Mutating a nanobody against Sperm-associated antigen 1-like

A glutamate gripped by the nanobody's CDR2 loop was the most distinctive residue of this helical site on Sperm-associated antigen 1-like, a protein from Euteleostomi. The structures and binding effects described here were all computed, and none was measured.

Target sequence: MDATALTEREKVLVASREKDKGNEAFKANDYEEAVLYYTRSLSVLPTVAGYNNRAQSEIKLQHWHNALNDCQKVLEMEPDNMKALLRRATVLEQQGNYQNAAEDLRNVLQTEPQNITATV

Starting nanobody: QVQLVESGGGLVQAGGSLRLSCAASGSTFSNLYIGWYRQAPGKQRDFLAVITRRGGTVYADSVKGRFTISRDNAKNTAYLQMNSLKVEDTAVYYCAAFYDGPDAGIYWGQGTQVTVSS

This is the structural model for those sequences.
């Protein structure tokens, strides 16, 4: 798809639709298909949600380097993004980097100072 | 949904030891990251320790060498072993669990009181 031919509004709509297709594939455990749709979404509009969702799919596929790259993209955009920190910790732990994984988890605790929800 | 129940708090003399437990239910425990923090009255929440699913750990400088976080996945329980306790360690101690799913989040327990007397 030629993203230069779309208006900004059209880019948002197309990227959202492709991300939704990725979410459907992910729910069906079709993680390679999910990555394909998230990649299409990101080629139109780079978004935190797109990178985060692709990172999660890449983790399921055990594509650790790809997942790490996507987590780092999110953290460049939103340094305190909880999902990206949790997902980067997962990748770092798989690489044997337990200390840095634990540091990402410490950062999650420090950026979430209030209880998120009541029990149940 | 994850539920956490802390236990093991109580009154202890300075220099003494306590072991706190954090029992988890409602999700596969081996998938959880576990952390501990504390809050004394009128104070900000203090981070203490975190343990990854495979045993990586980070400690706050104030407790390093005195506190040890651990986990027993067979019992769905994490622990905080607290040695050489000081009056300054008096607080309500909370565990937290982190999970990565469609609605990734942090779950907190209700807390357990630790009181260190001189």
């Amino acid at each position: 798809m030629d993203a230069t031919a779309l208006t900004e509004r059209e880019k948002v709509l197309v990227a959202s639709r492709e991300k939704d297709k990725g979410n459907e594939a992910f729910k069906a455990n079709d993680y390679e298909e999910a990555v394909l749709y998230y990649t299409r979404s990101l080629s139109v509009l780079p978004t935190v949600a797109g990178y985060n969702n692709r990172a999660q799919s890449e983790i399921k596929l055990q594509h650790w380097h790809n997942a790490l790259n996507d987590c780092q993209k999110v953290l460049e955009m939103e340094p305190d993004n909880m999902k990206a920190l949790l997902r980067r910790a997962t990748v770092l732990e798989q690489q044997g980097n337990y200390q840095n994984a634990a540091e990402d988890l410490r950062n999650v605790l420090q950026t979430e100072p209030q209880n998120i929800t009541a029990t149940v | 949904q994850v539920q956490l129940v802390e236990s093991g708090g109580g009154l202890v003399q300075a220099g003494g030891s306590l072991r706190l437990s954090c029992a988890a239910s409602g999700s596969t425990f081996s998938n959880l990251y576990i952390g501990w923090y504390r809050q004394a009255p009128g104070k900000q929440r203090d981070f203490l320790a975190v343990i990854t699913r495979r045993g990586g750990t980070v400690y706050a400088d104030s407790v390093k060498g005195r506190f040890t976080i651990s986990r027993d996945n067979a019992k769905n329980t994490a622990y905080l072993q607290m040695n050489s306790l000081k009056v300054e360690d008096t607080a309500v101690y909370y565990c937290a669990a982190f999970y990565d799913g469609p609605d990734a989040g942090i779950y907190w327990g209700q807390g357990t009181q630790v009181t260190v007397s001189s």

Numbering runs sequentially along each chain, with no antibody scheme. The glutamate was target E93, held by binder T52, R53 and R54. Nearby, binder side chains covered target L86, L105, V108 and L109, with R87 and R106 at the edges. Each round mutated the best design so far, called the template.

In the first round, variant Y33→H/D100→N was predicted to be affinity-enhancing. In CDR1, H33 stayed against target L105 but lost the tyrosine's hydrogen bond to target T90. In CDR3, N100 gave up a salt bridge with target R87, remained beside it and took over the bond to T90. A neutral amide may have suited this polar spot, though neither mutation was tested alone. Both entered the template.

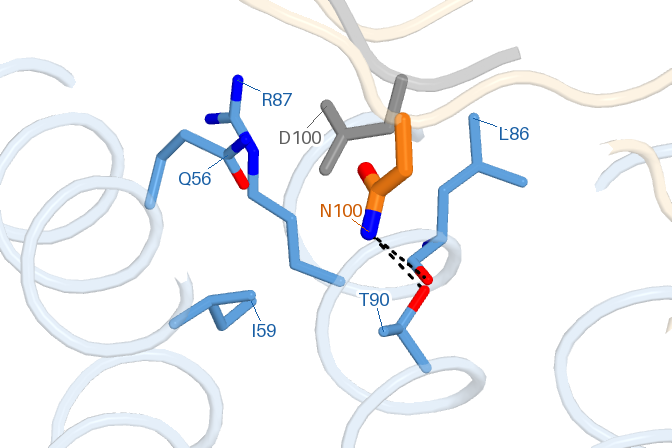
D100→N near target Q56, R87 and T90, with the old side chain gray, the new one orange and target residues blue. Throughout, dashed lines are the polar contacts of just the one model drawn; the text goes by what most predictions agree on, which may be fewer bonds.

For G56→F/I106→K, the model expected binding to fall sharply. In CDR2, F56 reached target Y98, while binder R54 lost touch with that ring and T52 with target A101. In CDR3, I106 had rested on target M82, V108 and E112; the lysine left M82, lay along L109 and E112 and hydrogen-bonded to the target backbone. Crowding CDR2 and putting a charge on a largely nonpolar patch were both plausible costs. The template stayed.

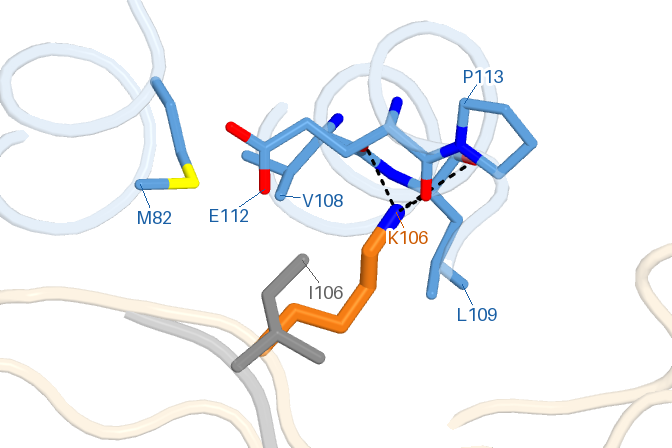
I106→K beside target M82, V108, L109 and E112.

Edited by V58→D, the binder was predicted to hold the target more strongly. This CDR2 valine had touched target A102, E103 and R106. The aspartate kept the A102 contact and formed a salt bridge with R106, which apparently outweighed the like charge of nearby E103. This lone mutation was carried forward.

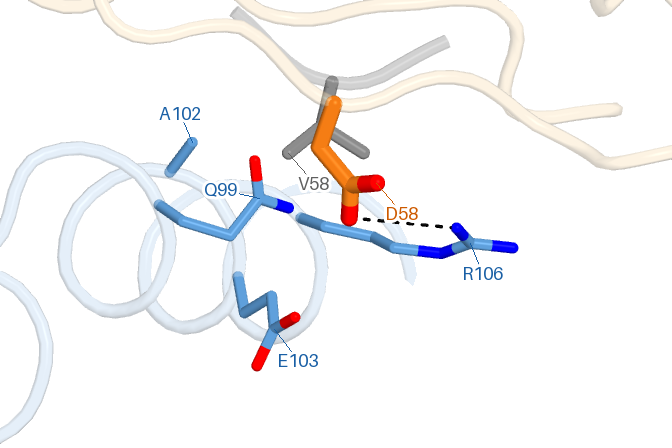
V58→D among target A102, E103 and R106.

Next came Y59→F/Y107→R, whose modelled binding was weaker than the template's. CDR2 position 59 bonded to target R106 through its backbone with either ring, and CDR3 position 107 had no lasting target contact before or after. Binder G101 gained a backbone bond to target R87, while binder D103 lost its salt bridge with target K83. Any effect seemed indirect, and the pair was dropped.

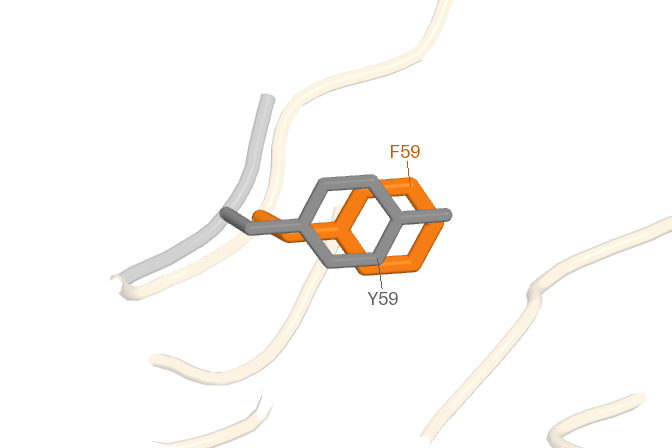
Y59→F, with no target residue near enough to be drawn.

The R54→Q/P102→D variant was expected to gain affinity. In CDR2, Q54 kept the backbone bond to target E93 and traded the arginine's hydrogen bond to target Q94 for one to target Y98. In CDR3, the proline had only grazed the target, whereas D102 lay against its F26 and formed a salt bridge with its K60. Binder N100 also switched a hydrogen bond from target R87 to Q56. The new charge pair was an attractive explanation, though the two mutations were not separated. Both were kept.

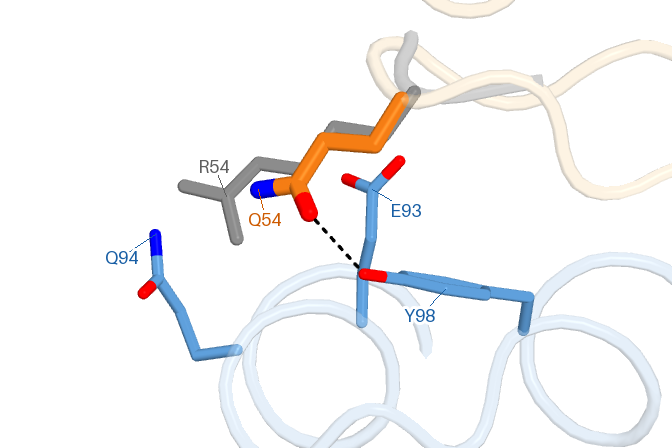
R54→Q beside target E93, Q94 and Y98.

Variant V50→T/G56→H came out as affinity-lowering in the prediction. In CDR2, V50 had sat against target A102 and L105, and the more polar threonine hardly reached them. H56 met target Y98, but binder Q54 lost its packing there and T52 came away from target A101 and A102. As with F56, a side chain at 56 seemed to displace its neighbours. Neither mutation was kept.

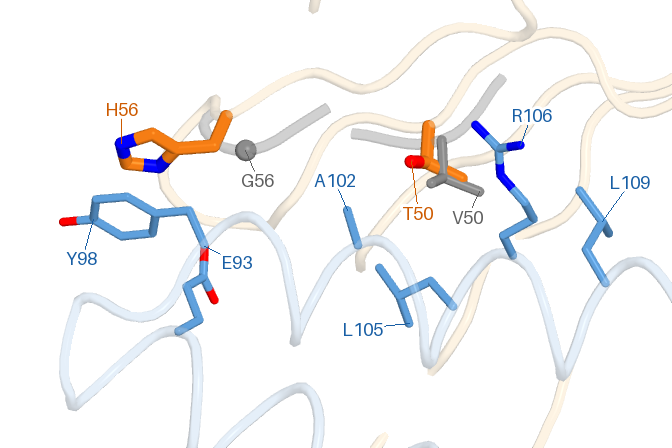
V50→T and G56→H, with target Y98, A102 and L105.

For F98→R, predicted binding dropped steeply. This CDR3 phenylalanine had covered target L86, L105, V108 and L109. Of those, the arginine kept only L86, adding a salt bridge with target E112, and the whole binder shifted. The ion pair apparently could not pay for putting a charge into the hydrophobic centre, so F98 stayed.

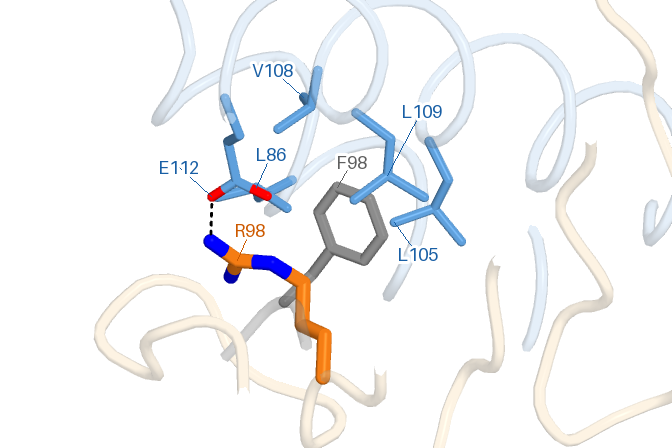
F98→R among target L86, L105, V108, L109 and E112.

With H33→F/D102→P, the binder was expected to bind less strongly. F33 added target A89 to the existing L105 contact. Restoring the proline gave a backbone bond to target R87 but removed the contacts with F26 and K60, and binder D103 lost its bridge to K83. The lost charge pairs seemed the likelier cost, and the template was unchanged.

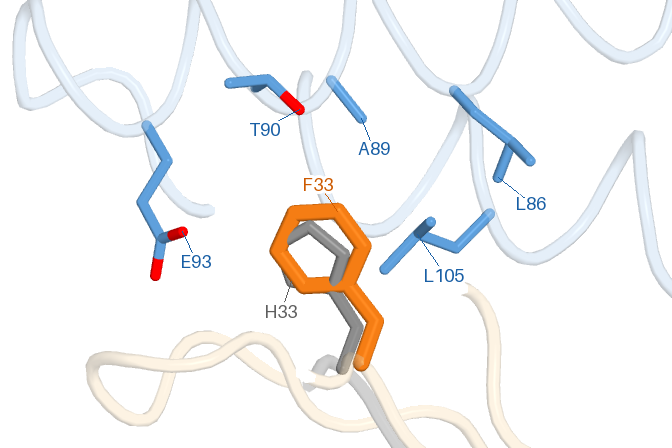
H33→F near target A89, T90 and L105.

The following round assessed G105→T/Y107→N, and its computed binding was far weaker than the template's. Neither CDR3 position had much contact before or after: T105 only brushed target L86, and N107 target T117. Elsewhere, binder Y37 left target L109 and N100 lost its bond to target Q56. The local contacts did not explain so large a drop, though the loop may have needed glycine's flexibility. The pair was discarded.

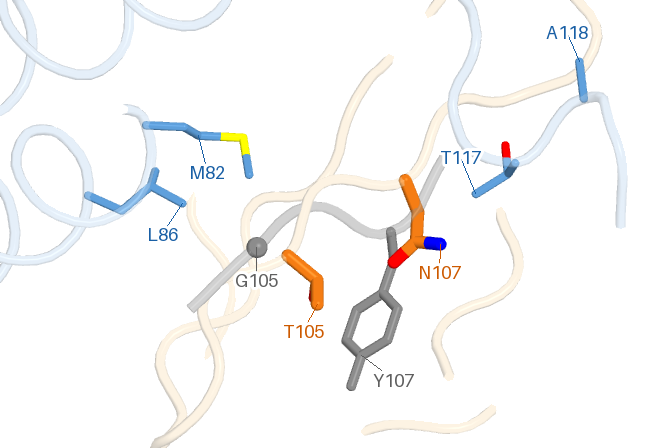
G105→T and Y107→N, with target M82, L86 and T117.

The N100→D/D102→P variant was predicted to lose affinity. D100 regained the salt bridge with target R87 and kept the bond to T90, but lost the one to Q56. P102 again gave up target F26 and K60, binder D103 again lost K83, and binder A104 left target L86. Two setbacks sharing the proline suggested that aspartate served this position better. The template stood.

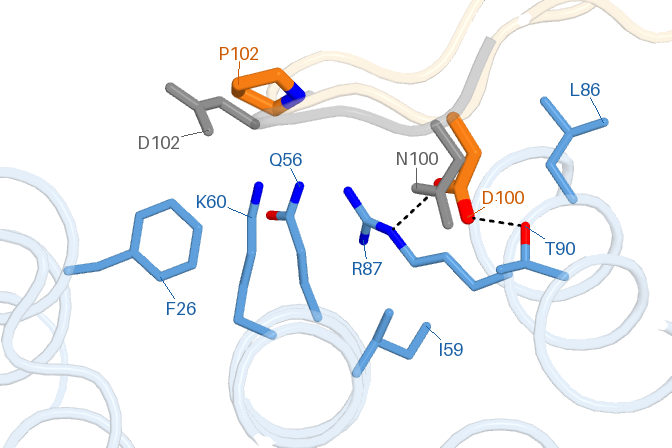
N100→D and D102→P near target F26, Q56, K60 and R87.

Variant G101→L/Y107→I was modelled as strongly affinity-lowering. G101 had bonded to target Q56 through its backbone, whereas the leucine lost that bond and only skimmed target I59 and T90. Position 107 still made no stable contact, and framework R45 lost its bonds to the target backbone at L109 and E112. Leucine may have disturbed a turn that relied on glycine. Neither change was kept.

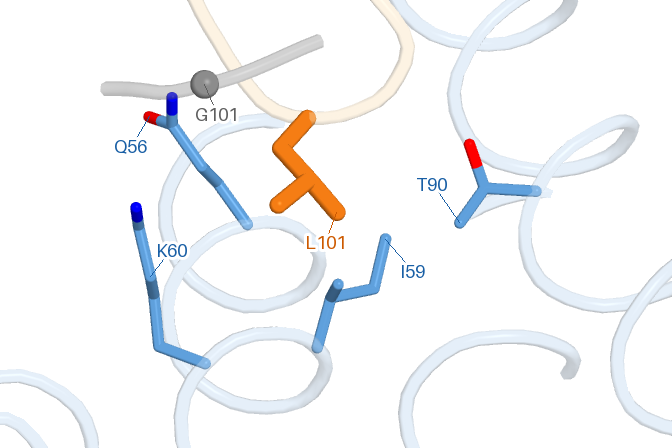
G101→L near target Q56, I59, K60 and T90.

For D102→F/I106→G, the model expected a large fall in binding. F102 abandoned target F26 and K60 for L86 and L105, while G106 had no side chain to cover target M82, V108 and E112. The binder shifted on the target, probably because CDR3 had lost an anchor on each side. The template was retained.

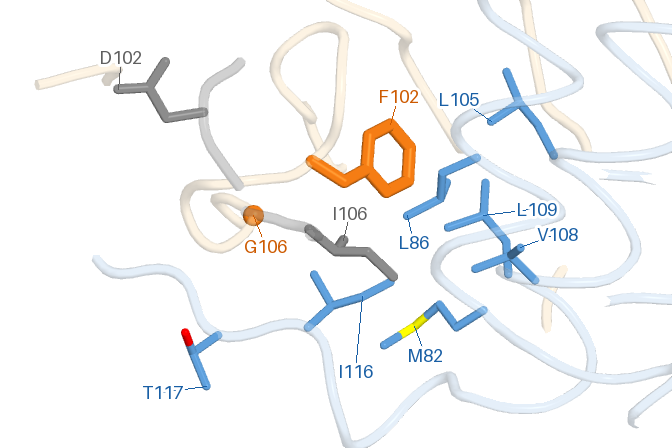
D102→F and I106→G, with target M82, L86, L105 and V108.

Carrying G35→L/F98→L, the binder was predicted to bind much less strongly. In CDR1, G35 had been just within reach of target L109, and L35 made only glancing contact with target L105. L98 kept target L86, L105 and V108 but missed L109, which framework F47 also lost, although binder I106 picked it up. Either a shorter reach at 98 or new bulk at 35 could have been responsible, and both were dropped.

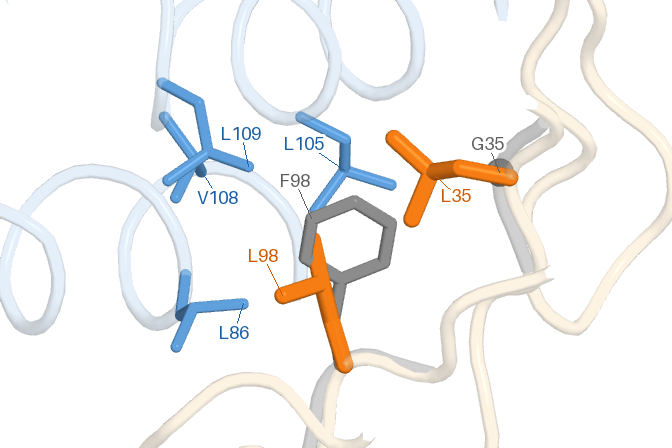
G35→L and F98→L beside target L86, L105, V108 and L109.

Then came H33→F/F98→M, with predicted binding stronger than the template's. F33 again touched target A89 and L105, this time with binder D102 in place. M98 kept all of the phenylalanine's partners, including target L109, perhaps because a flexible, unbranched chain fitted well between the helices. Binder N100 swapped a hydrogen bond from target T90 to R87, while binder Y37 and D102 lost their packing on target L109 and F26, respectively. Both mutations joined the template, with the credit undivided.

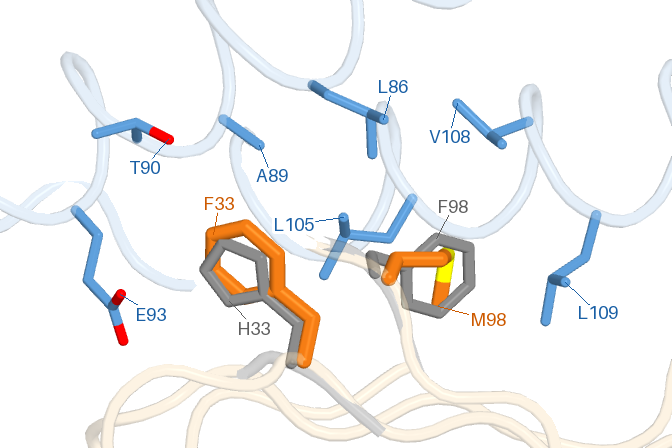
H33→F and F98→M, with target L86, A89, L105 and L109.

The F33→L/G56→I variant was expected to lose a great deal of affinity. L33 held target L105 but no longer reached A89. I56 met target Y98, while binder T52 and Q54 lost their hydrogen bonds to target E93 and T52 left target A101. Once more, replacing G56 went with a loosened CDR2. The pair was not adopted.

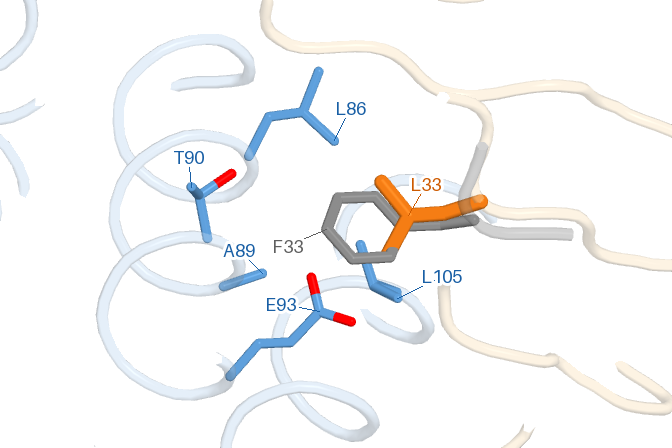
F33→L near target A89, E93 and L105.

Variant M98→Q/Y99→V was predicted to be heavily affinity-lowering. Glutamine is about methionine's size but polar, and it kept only target L86, losing L105, V108 and L109. Its CDR3 neighbour went from a faint L86 contact to no steady one, and binder N100 traded target Q56 and R87 for T90. Together with the arginine result, this suggested that position 98 needed a nonpolar side chain. The template stayed.

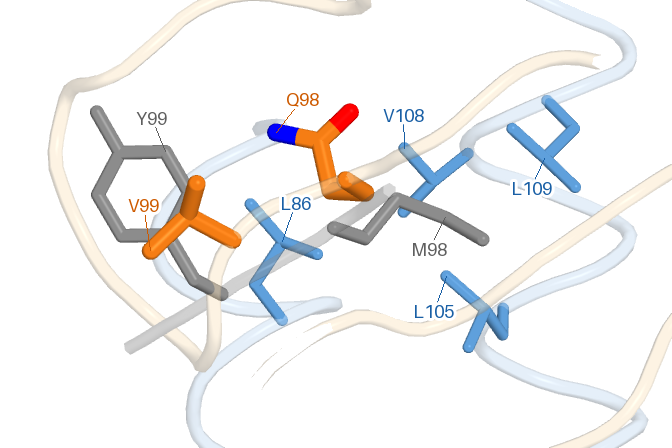
M98→Q and Y99→V beside target L86, L105, V108 and L109.

That left the round 14 design as the overall best, carrying Y33→F/R54→Q/V58→D/F98→M/D100→N/P102→D. Its predicted binding was far better than the starting design's, and its interface was modelled with confidence.

Final nanobody: QVQLVESGGGLVQAGGSLRLSCAASGSTFSNLFIGWYRQAPGKQRDFLAVITRQGGTDYADSVKGRFTISRDNAKNTAYLQMNSLKVEDTAVYYCAAMYNGDDAGIYWGQGTQVTVSS

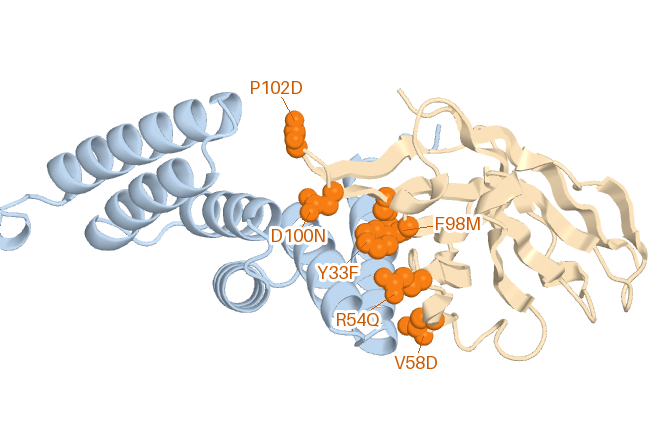
The final complex, with the target pale blue, the binder pale orange and side chains that differ from the start as orange spheres.

Overall, the predictions favored nonpolar cover for the target's L86, L105, V108 and L109. That meant methionine or phenylalanine at binder position 98, flanked by F33, V50 and I106, with framework F47 and W108 on target L109. Around this centre they favored matched polar partners: binder T52, R53 and Q54 for target E93, N100 for target Q56 and R87, and aspartates at 58, 102 and 103 for target R106, K60 and K83/R87, respectively. D58 was the only gain isolated by a single mutation.

The predictions disfavored charged or polar side chains at binder position 98 and, less certainly, threonine at 50, lysine or glycine at 106, and loss of D102. Every variant that replaced binder G35, G56, G101, G105 or Y107 also fared worse. Each of those carried a second mutation, so leaving these positions alone was the cautious reading, best supported for G56.